The target was an N-acetyltransferase from Romboutsia, or possibly one domain of it.

Target sequence: MSLLNLRKVTYEDCYLLFKWINDEAVRKNSFNSENIDIQEHKLWLKKKLQEENTKLYIILKDDCDVGVIRIEKNQEEYIISYSIAREFRGQKIGKQILIYIKEFMKGKKLVGLVKHDNIASIKAFEGAGYKKIIEKEYIKFVSI

Starting minibinder sequence: MDASRLSDAEIRRLERETFERMDYLFENAGFFSRAEVVALFDAFHEKDQALRQERYRRERRRQQ

The two are predicted to dock like this:
């Protein structure tokens, strides 16, 4: 049985999340030349933590912080998006969290909006048993 | 770092201290080379992960 869990993001996670963002982006210039990206990250996080319809969770696996999931309520739908920390990819954690969140949010309609070229996310949603609806600009995945 | 030998209070204190050192690093990044910022941030991140992992392990064991 997987030891996945969720914990709420707090501002104590600021640099953890910043590290993960920089692991995904070209990091060569963001640390040497200026603090503007870190200041934008801090403002973004403070705003997100105050938004009423937004929930941010850290994904825990085996006592490790391995990723983040965002859940945004929009009327009767809950839009979810997730990111797995680079060093934990290739372990099917994305699929595992998408299965986990269905039970965590049992009785709620979960929606993932995935770009057509994001093959890893498409496979994770499909493997987690979400219903696939192909649309012009994205693929919509729905929990049923 | 072997966080298993620290008290709960010491773990939390070191987590706060590590956060404050990362604040200092980024607020004063102009006084460091790019290589120094990367190396220091990676080291602080590694320390923070070790402290968090031990705290989570203790929290999980208390719930069993």
């Amino acid at each position: 049985m997987s030891l996945l869990n969720l914990r709420k993001v707090t501002y104590e996670d600021c640099y953890l999340l910043f590290k993960w963002i920089n692991d995904e982006a070209v990091r060569k210039n963001s640390f040497n030349s200026e603090n503007i990206d870190i200041q934008e990250h801090k403002l973004w996080l403070k705003k997100k933590l105050q938004e009423e319809n937004t929930k941010l969770y850290i994904i825990l696996k085996d006592d490790c912080d391995v990723g983040v999931i965002r859940i945004e309520k929009n009327q009767e739908e809950y839009i979810i998006s997730y990111s797995i920390a680079r060093e934990f990819r290739g372990q099917k954690i994305g699929k595992q969290i998408l299965i986990y969140i269905k039970e965590f949010m049992k009785g709620k309609k979960l929606v993932g909006l995935v770009k057509h070229d994001n093959i890893a996310s498409i496979k994770a949603f499909e493997g987690a048993g979400y219903k696939k609806i192909i649309e012009k600009e994205y693929i919509k995945f729905v929990s049923i | 770092m072997d966080a298993s030998r620290l008290s709960d209070a010491e773990i939390r204190r070191l987590e706060r201290e590590t956060f404050e050192r990362m604040d200092y690093l980024f607020e004063n990044a102009g006084f460091f080379s790019r290589a120094e910022v990367v190396a220091l941030f990676d080291a602080f991140h590694e320390k923070d992960q070790a402290l968090r992992q031990e705290r989570y392990r203790r929290e999980r064991r208390r719930q069993q």

All structures and binding effects described here were predicted by computation, and none was measured experimentally.

The Y56H variant underperformed the starting design, which served as the first reference, in silico. In binder helix 2, Tyr56 lay against target Arg7, Leu60, Asp63 and Asp65 and hydrogen-bonded to Arg7 and Asp65. Histidine kept much of this arrangement but lost the bond to Arg7 and the packing on Asp65. The shorter ring may have spanned the site less well, although binder Arg57 gained contact with target Asp63. Tyrosine was retained.

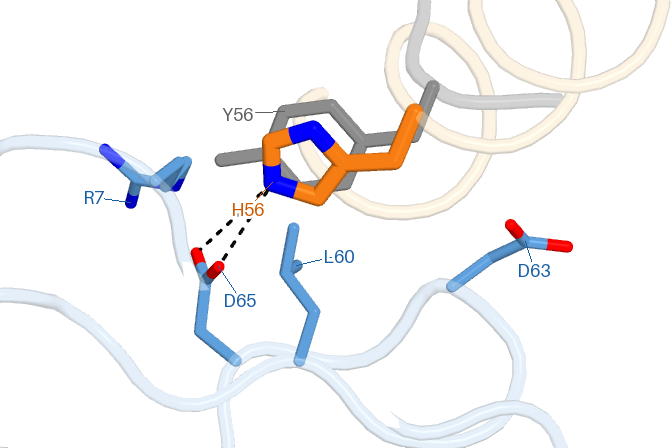
Y56H beside target Arg7, Leu60, Asp63 and Asp65, with the old side chain in gray, the new one in orange and target residues in blue. These views use one predicted model apiece and draw its polar contacts as dashes; a bond that most other predictions lack is treated as absent in the text.

The calculation disfavored M22V, in binder helix 1. Both methionine and valine rested on target Tyr15, so no partner was lost. Valine is shorter, branched at the β-carbon and less suited to a helix, any of which could have contributed.

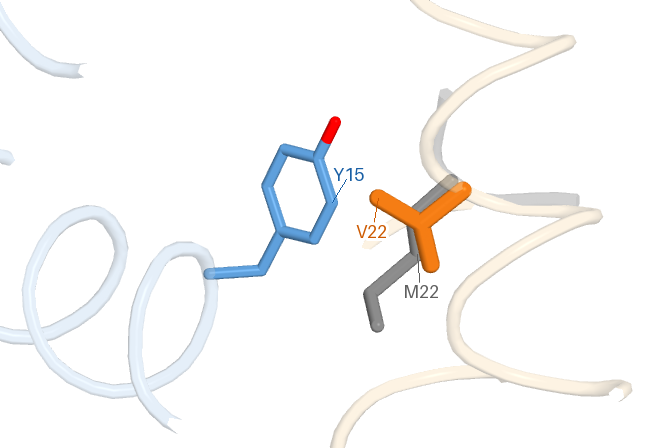
M22V next to target Tyr15.

R12E+E27Q+F41S underperformed the reference by a wide margin and could not be placed reliably on the target. In the reference, Arg12 of binder helix 1 formed a salt bridge with target Glu12, Glu27 had no stable partner, and Phe41 of helix 2 packed against target Tyr15, Phe18 and Lys19. Reversing a charge near glutamate and removing a ring from an aromatic patch were both plausible causes, but their effects were not separated.

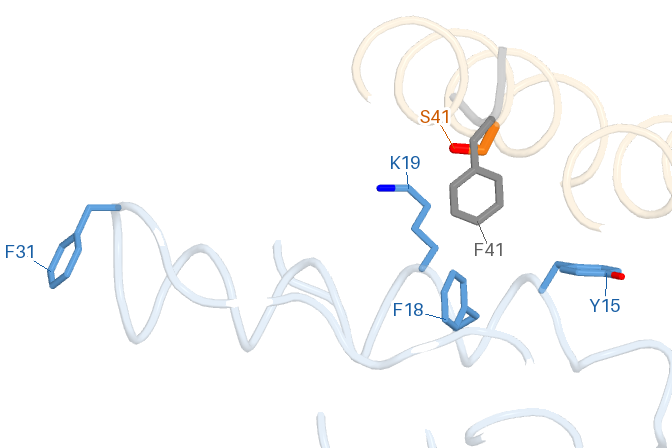
F41S with target Tyr15, Phe18, Lys19 and Phe31.

Q49M, in binder helix 2, was strongly favored by the calculation, and this variant became the reference. Gln49 had made no persistent contact, whereas Met49 lightly brushed target Leu16 and Asp65. A flexible nonpolar side chain may have suited the surface around Leu16 better than an amide, although such slight contact did not account for the size of the gain.

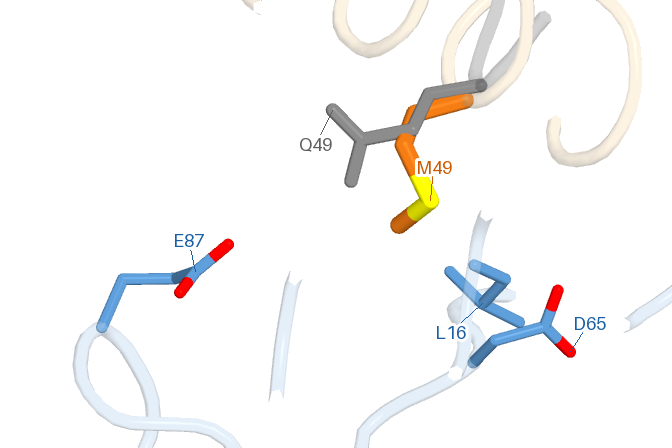
Q49M near target Leu16, Asp65 and Glu87.

Against this new reference, M22F greatly underperformed in silico. Binder Phe22 contacted target Tyr15, as methionine had, so the contacts gave no clear explanation. A rigid, bulky ring was perhaps harder to accommodate there.

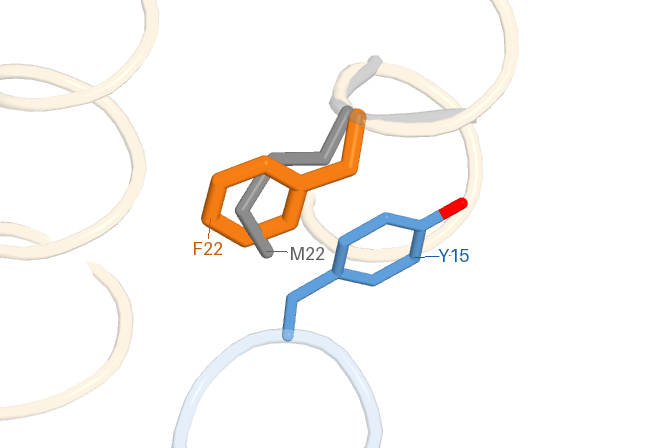
M22F alongside target Tyr15.

The calculation strongly disfavored F26Y+R34K+D42W, for which no dependable binding pose emerged. Phe26 of binder helix 1 had occupied a hydrophobic patch formed by target Tyr15, Phe18 and Ile38. In helix 2, Arg34 and Asp42 had only grazed target Asn32 and Lys19, respectively. Adding a hydroxyl to the patch or replacing the acid near Lys19 with a large indole could have been costly, but no single substitution could be blamed.

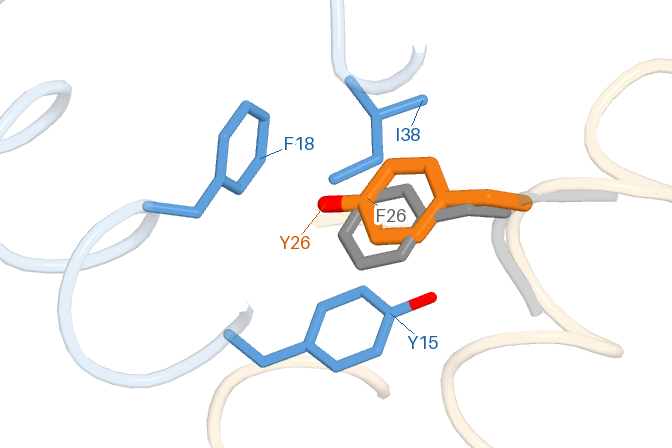
F26Y among target Tyr15, Phe18 and Ile38.

Q53K performed on a par with the reference in silico and was not carried forward. Glutamine and lysine at this helix 2 position both lay against target Asp63 and Cys64. Lysine formed no salt bridge despite the neighboring aspartate, suggesting that the added charge offered little.

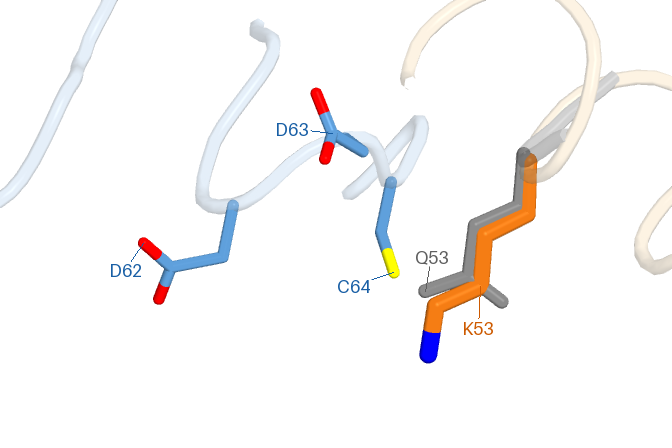
Q53K beside target Asp62, Asp63 and Cys64.

H45W, also in binder helix 2, was heavily disfavored by the calculation. His45 had packed against target Lys19, and tryptophan reached Leu16 as well. The broader contact did not explain the loss, though the large indole may have fitted poorly or left its polar nitrogen without a partner.

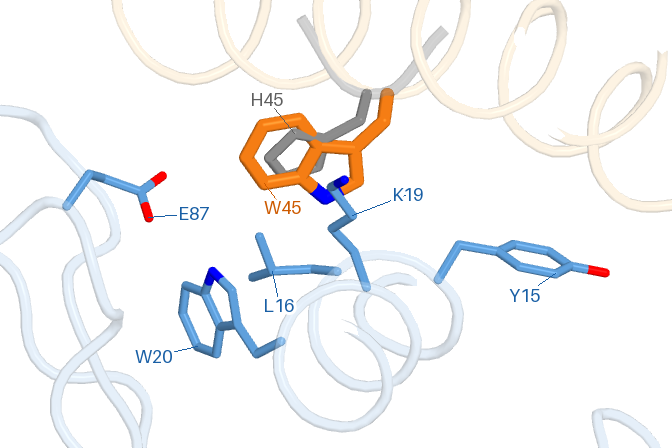
H45W with target Tyr15, Leu16, Lys19, Trp20 and Glu87.

The R34F variant underperformed substantially in silico. Binder Arg34 had made marginal contact with target Asn32, and phenylalanine found no lasting partner. So small a change in contact hardly explained the result; one possibility was that a hydrophobic ring was ill suited to this polar edge of the interface.

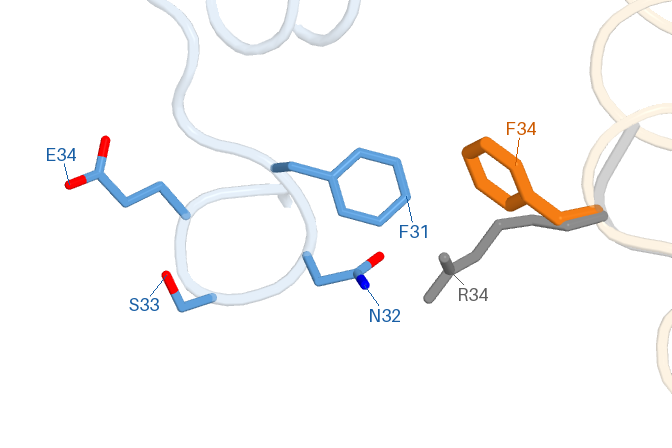
R34F near target Phe31, Asn32, Ser33 and Glu34.

F19L+R34N+F41V was strongly disfavored, and the calculation left its position on the target uncertain. Phe19 of binder helix 1 had contacted target Tyr11, Glu12 and Tyr15, while Phe41 lay on target Phe18 and Lys19 and Arg34 just reached Asn32. Leucine and valine preserved hydrophobic character but lacked the broad faces of the rings. This may have loosened packing from both helices, although a contribution from R34N could not be excluded.

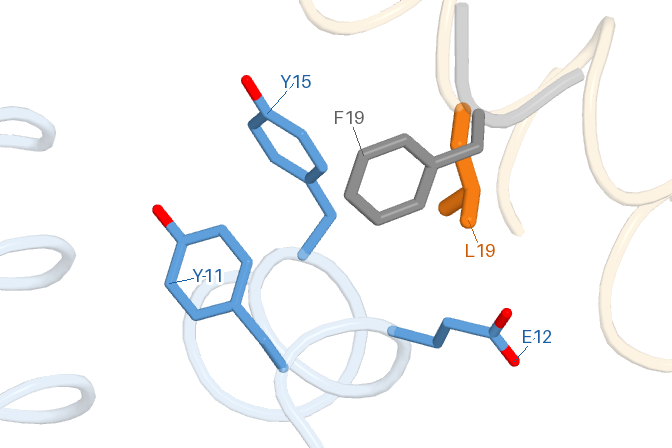
F19L beside target Tyr11, Glu12 and Tyr15.

In silico, R34H+R52D+R57N fell far below the reference and gave no trustworthy pose. Arg52 of binder helix 2 had formed salt bridges with target Asp13 and Asp65 and a hydrogen bond to the Glu12 backbone, despite lying near the like-charged target Arg7. Binder Arg34 and Arg57 had only skimmed target Asn32 and Asp63. Repulsion between Asp52 and the target's acids was a likely cause, though untested in isolation.

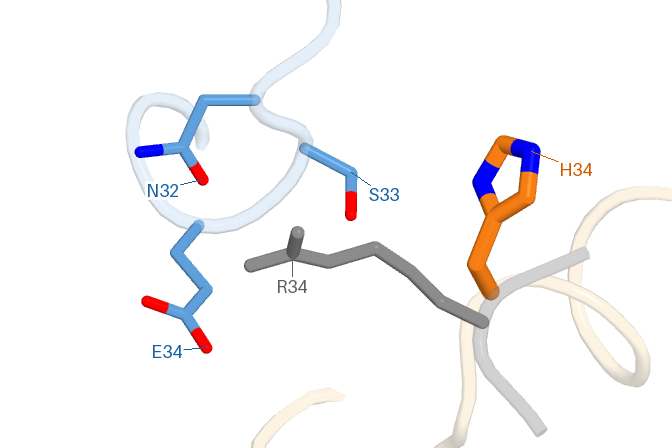
R34H near target Asn32, Ser33 and Glu34, with the variant superimposed on the reference pose.

R12L+H45Y+R57K outperformed the reference in silico and replaced it. Where binder His45 had contacted only target Lys19, Tyr45 packed against Leu16, Lys19, Trp20 and Glu87 and hydrogen-bonded to Trp20 and Glu87. Binder position 12 had no stable contact either just before or after the substitution, and Lys57 kept the faint contact with target Asp63. Elsewhere, binder Met49 settled against target Asp65, and Arg52 against target Leu16. The tyrosine hydroxyl can both donate and accept hydrogen bonds, which may explain the contrast with tryptophan, but the gain could be assigned only to the three substitutions together.

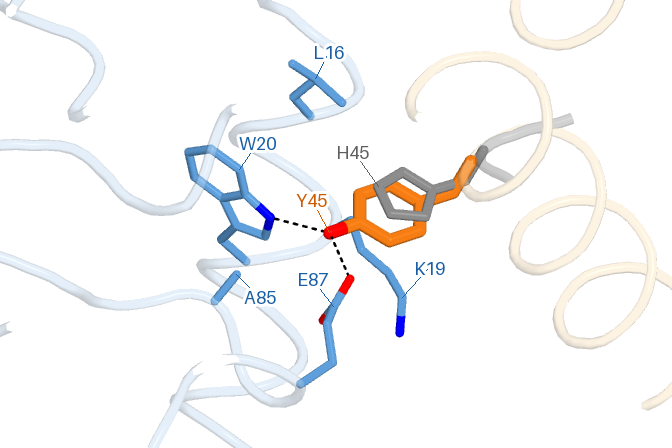
H45Y with target Leu16, Lys19, Trp20, Ala85 and Glu87.

The calculation favored R21A, in binder helix 1, and the substitution was incorporated into the reference. Neither arginine nor alanine engaged the target consistently, and binder Arg52 lost its packing against target Leu16. The contacts thus left the gain unexplained, although alanine's preference for helices may have helped.

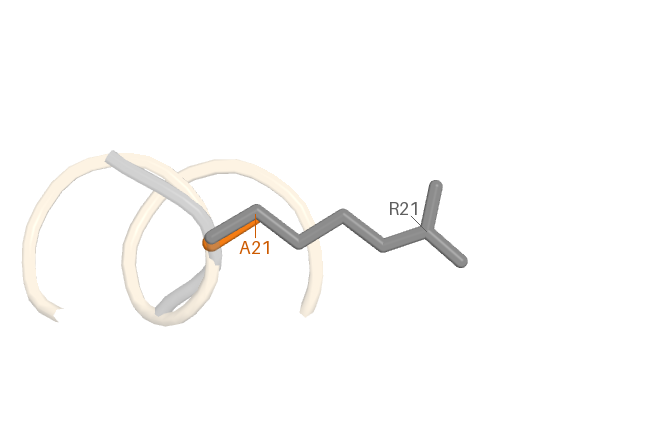
R21A, with no target residue near enough to be shown.

M22Q was neither favored nor disfavored by the calculation, and methionine was kept. Binder Gln22 preserved the contact with target Tyr15. Taken with the valine and phenylalanine variants, this suggested that a flexible side chain of about methionine's length mattered more here than hydrophobicity.

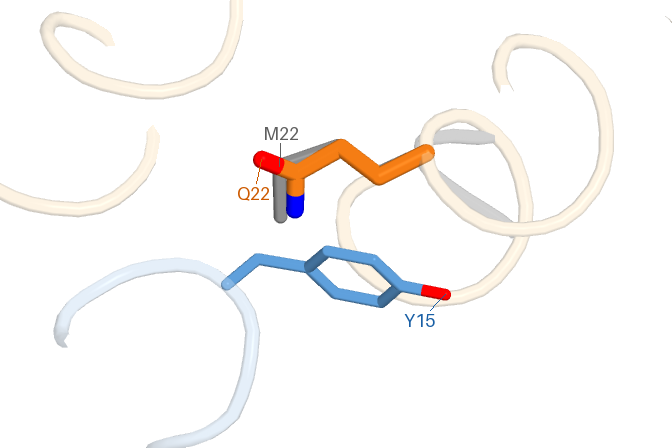
M22Q next to target Tyr15.

M49E greatly underperformed in silico, with no reliable placement on the target. By this stage, binder Met49 was nestled against target Leu16, Asp65 and Phe88. Glutamate would have put a negative charge beside an aspartate in otherwise nonpolar surroundings, a probable reason for the loss.

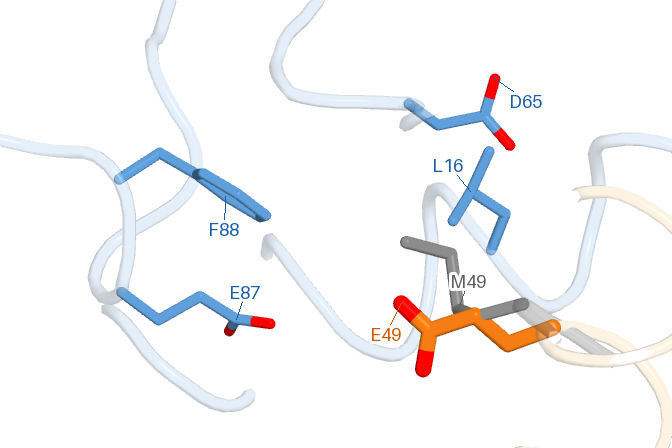
M49E among target Leu16, Asp65, Glu87 and Phe88.

At the same binder position, M49F was disfavored by the calculation. Phenylalanine kept contact with target Phe88 and reached Cys64, but gave up Leu16 and Asp65, while binder Tyr45 no longer packed against target Glu87. Hydrophobicity alone therefore seemed insufficient, and methionine probably followed this surface more closely than a rigid ring.

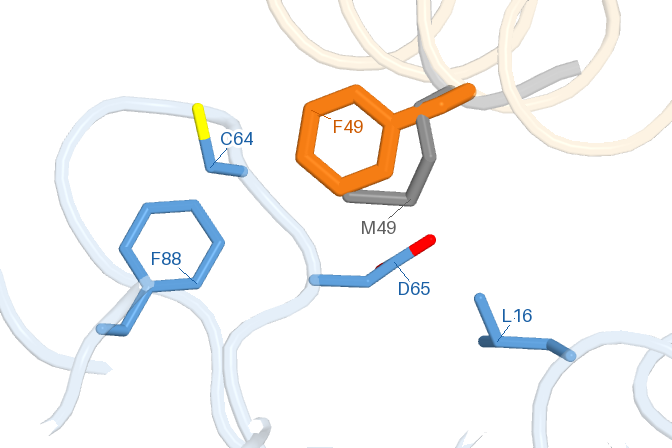
M49F with target Leu16, Cys64, Asp65 and Phe88.

Y45W+R52H+Q53T, all in binder helix 2, underperformed by a large margin in silico and yielded no well-defined complex. Tryptophan lacked the hydroxyl of Tyr45, which had bonded to target Trp20 and Glu87. Histidine, shorter than arginine and mostly neutral, was unlikely to maintain the salt bridges with target Asp13 and Asp65. Threonine shortened the side chain that had lain against target Asp63 and Cys64. Any of these changes could have contributed.

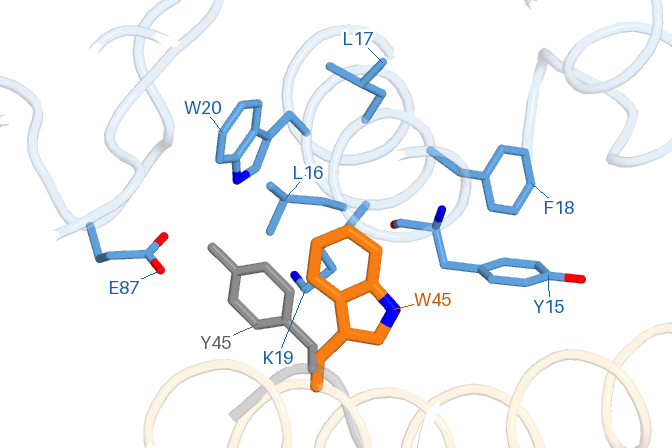
Y45W near target Leu16, Lys19, Trp20 and Glu87, with the variant overlaid on the reference pose.

Y56H, applied this time to the current reference, performed comparably to it in silico and was not adopted. As before, histidine kept the hydrogen bond to target Asp65 and the packing against Arg7, Leu60 and Asp63, but lost the bond to Arg7 and the packing on Asp65. Binder Lys57 gained packing against target Asp63. These near-identical changes did not explain the different outcome; the improved design may simply have depended less on Tyr56.

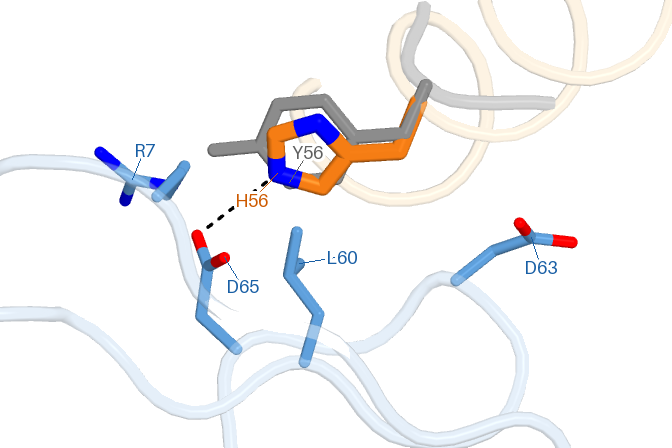
Y56H beside target Arg7, Leu60, Asp63 and Asp65.

The best design overall carried R12L+R21A+H45Y+Q49M+R57K. It far outperformed the starting design in silico, and its interface was predicted with confidence.

Final minibinder sequence: MDASRLSDAEILRLERETFEAMDYLFENAGFFSRAEVVALFDAFYEKDMALRQERYKRERRRQQ

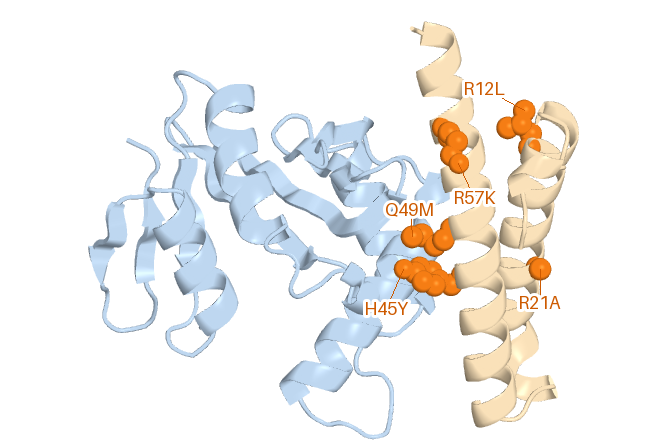
The final complex, with the target in pale blue, the binder in pale orange and side chains that differ from the starting design as orange spheres.

Overall, the predictions favored a binder that covered the target's Tyr15 and Phe18 patch with Phe19, Phe26 and Phe41, supported by a flexible methionine or glutamine at position 22. Around this patch, binder Asp23 paired with target Lys42 and hydrogen-bonded to Tyr15, and Asp42 paired with target Lys19. Methionine at position 49, facing target Leu16 and Phe88, gave the largest isolated gain, and the favored designs added Tyr45 to bond with target Trp20 and Glu87. The target's acidic Asp13, Asp63 and Asp65 were met by binder Arg52, Tyr56 and Arg60, with glutamine or lysine at position 53; histidine at 56 was tolerated only in the later design. The calculations disfavored valine or phenylalanine at binder position 22, phenylalanine at 34, tryptophan at 45, and glutamate or phenylalanine at 49, as well as the combinations that altered the interface phenylalanines or removed Arg52.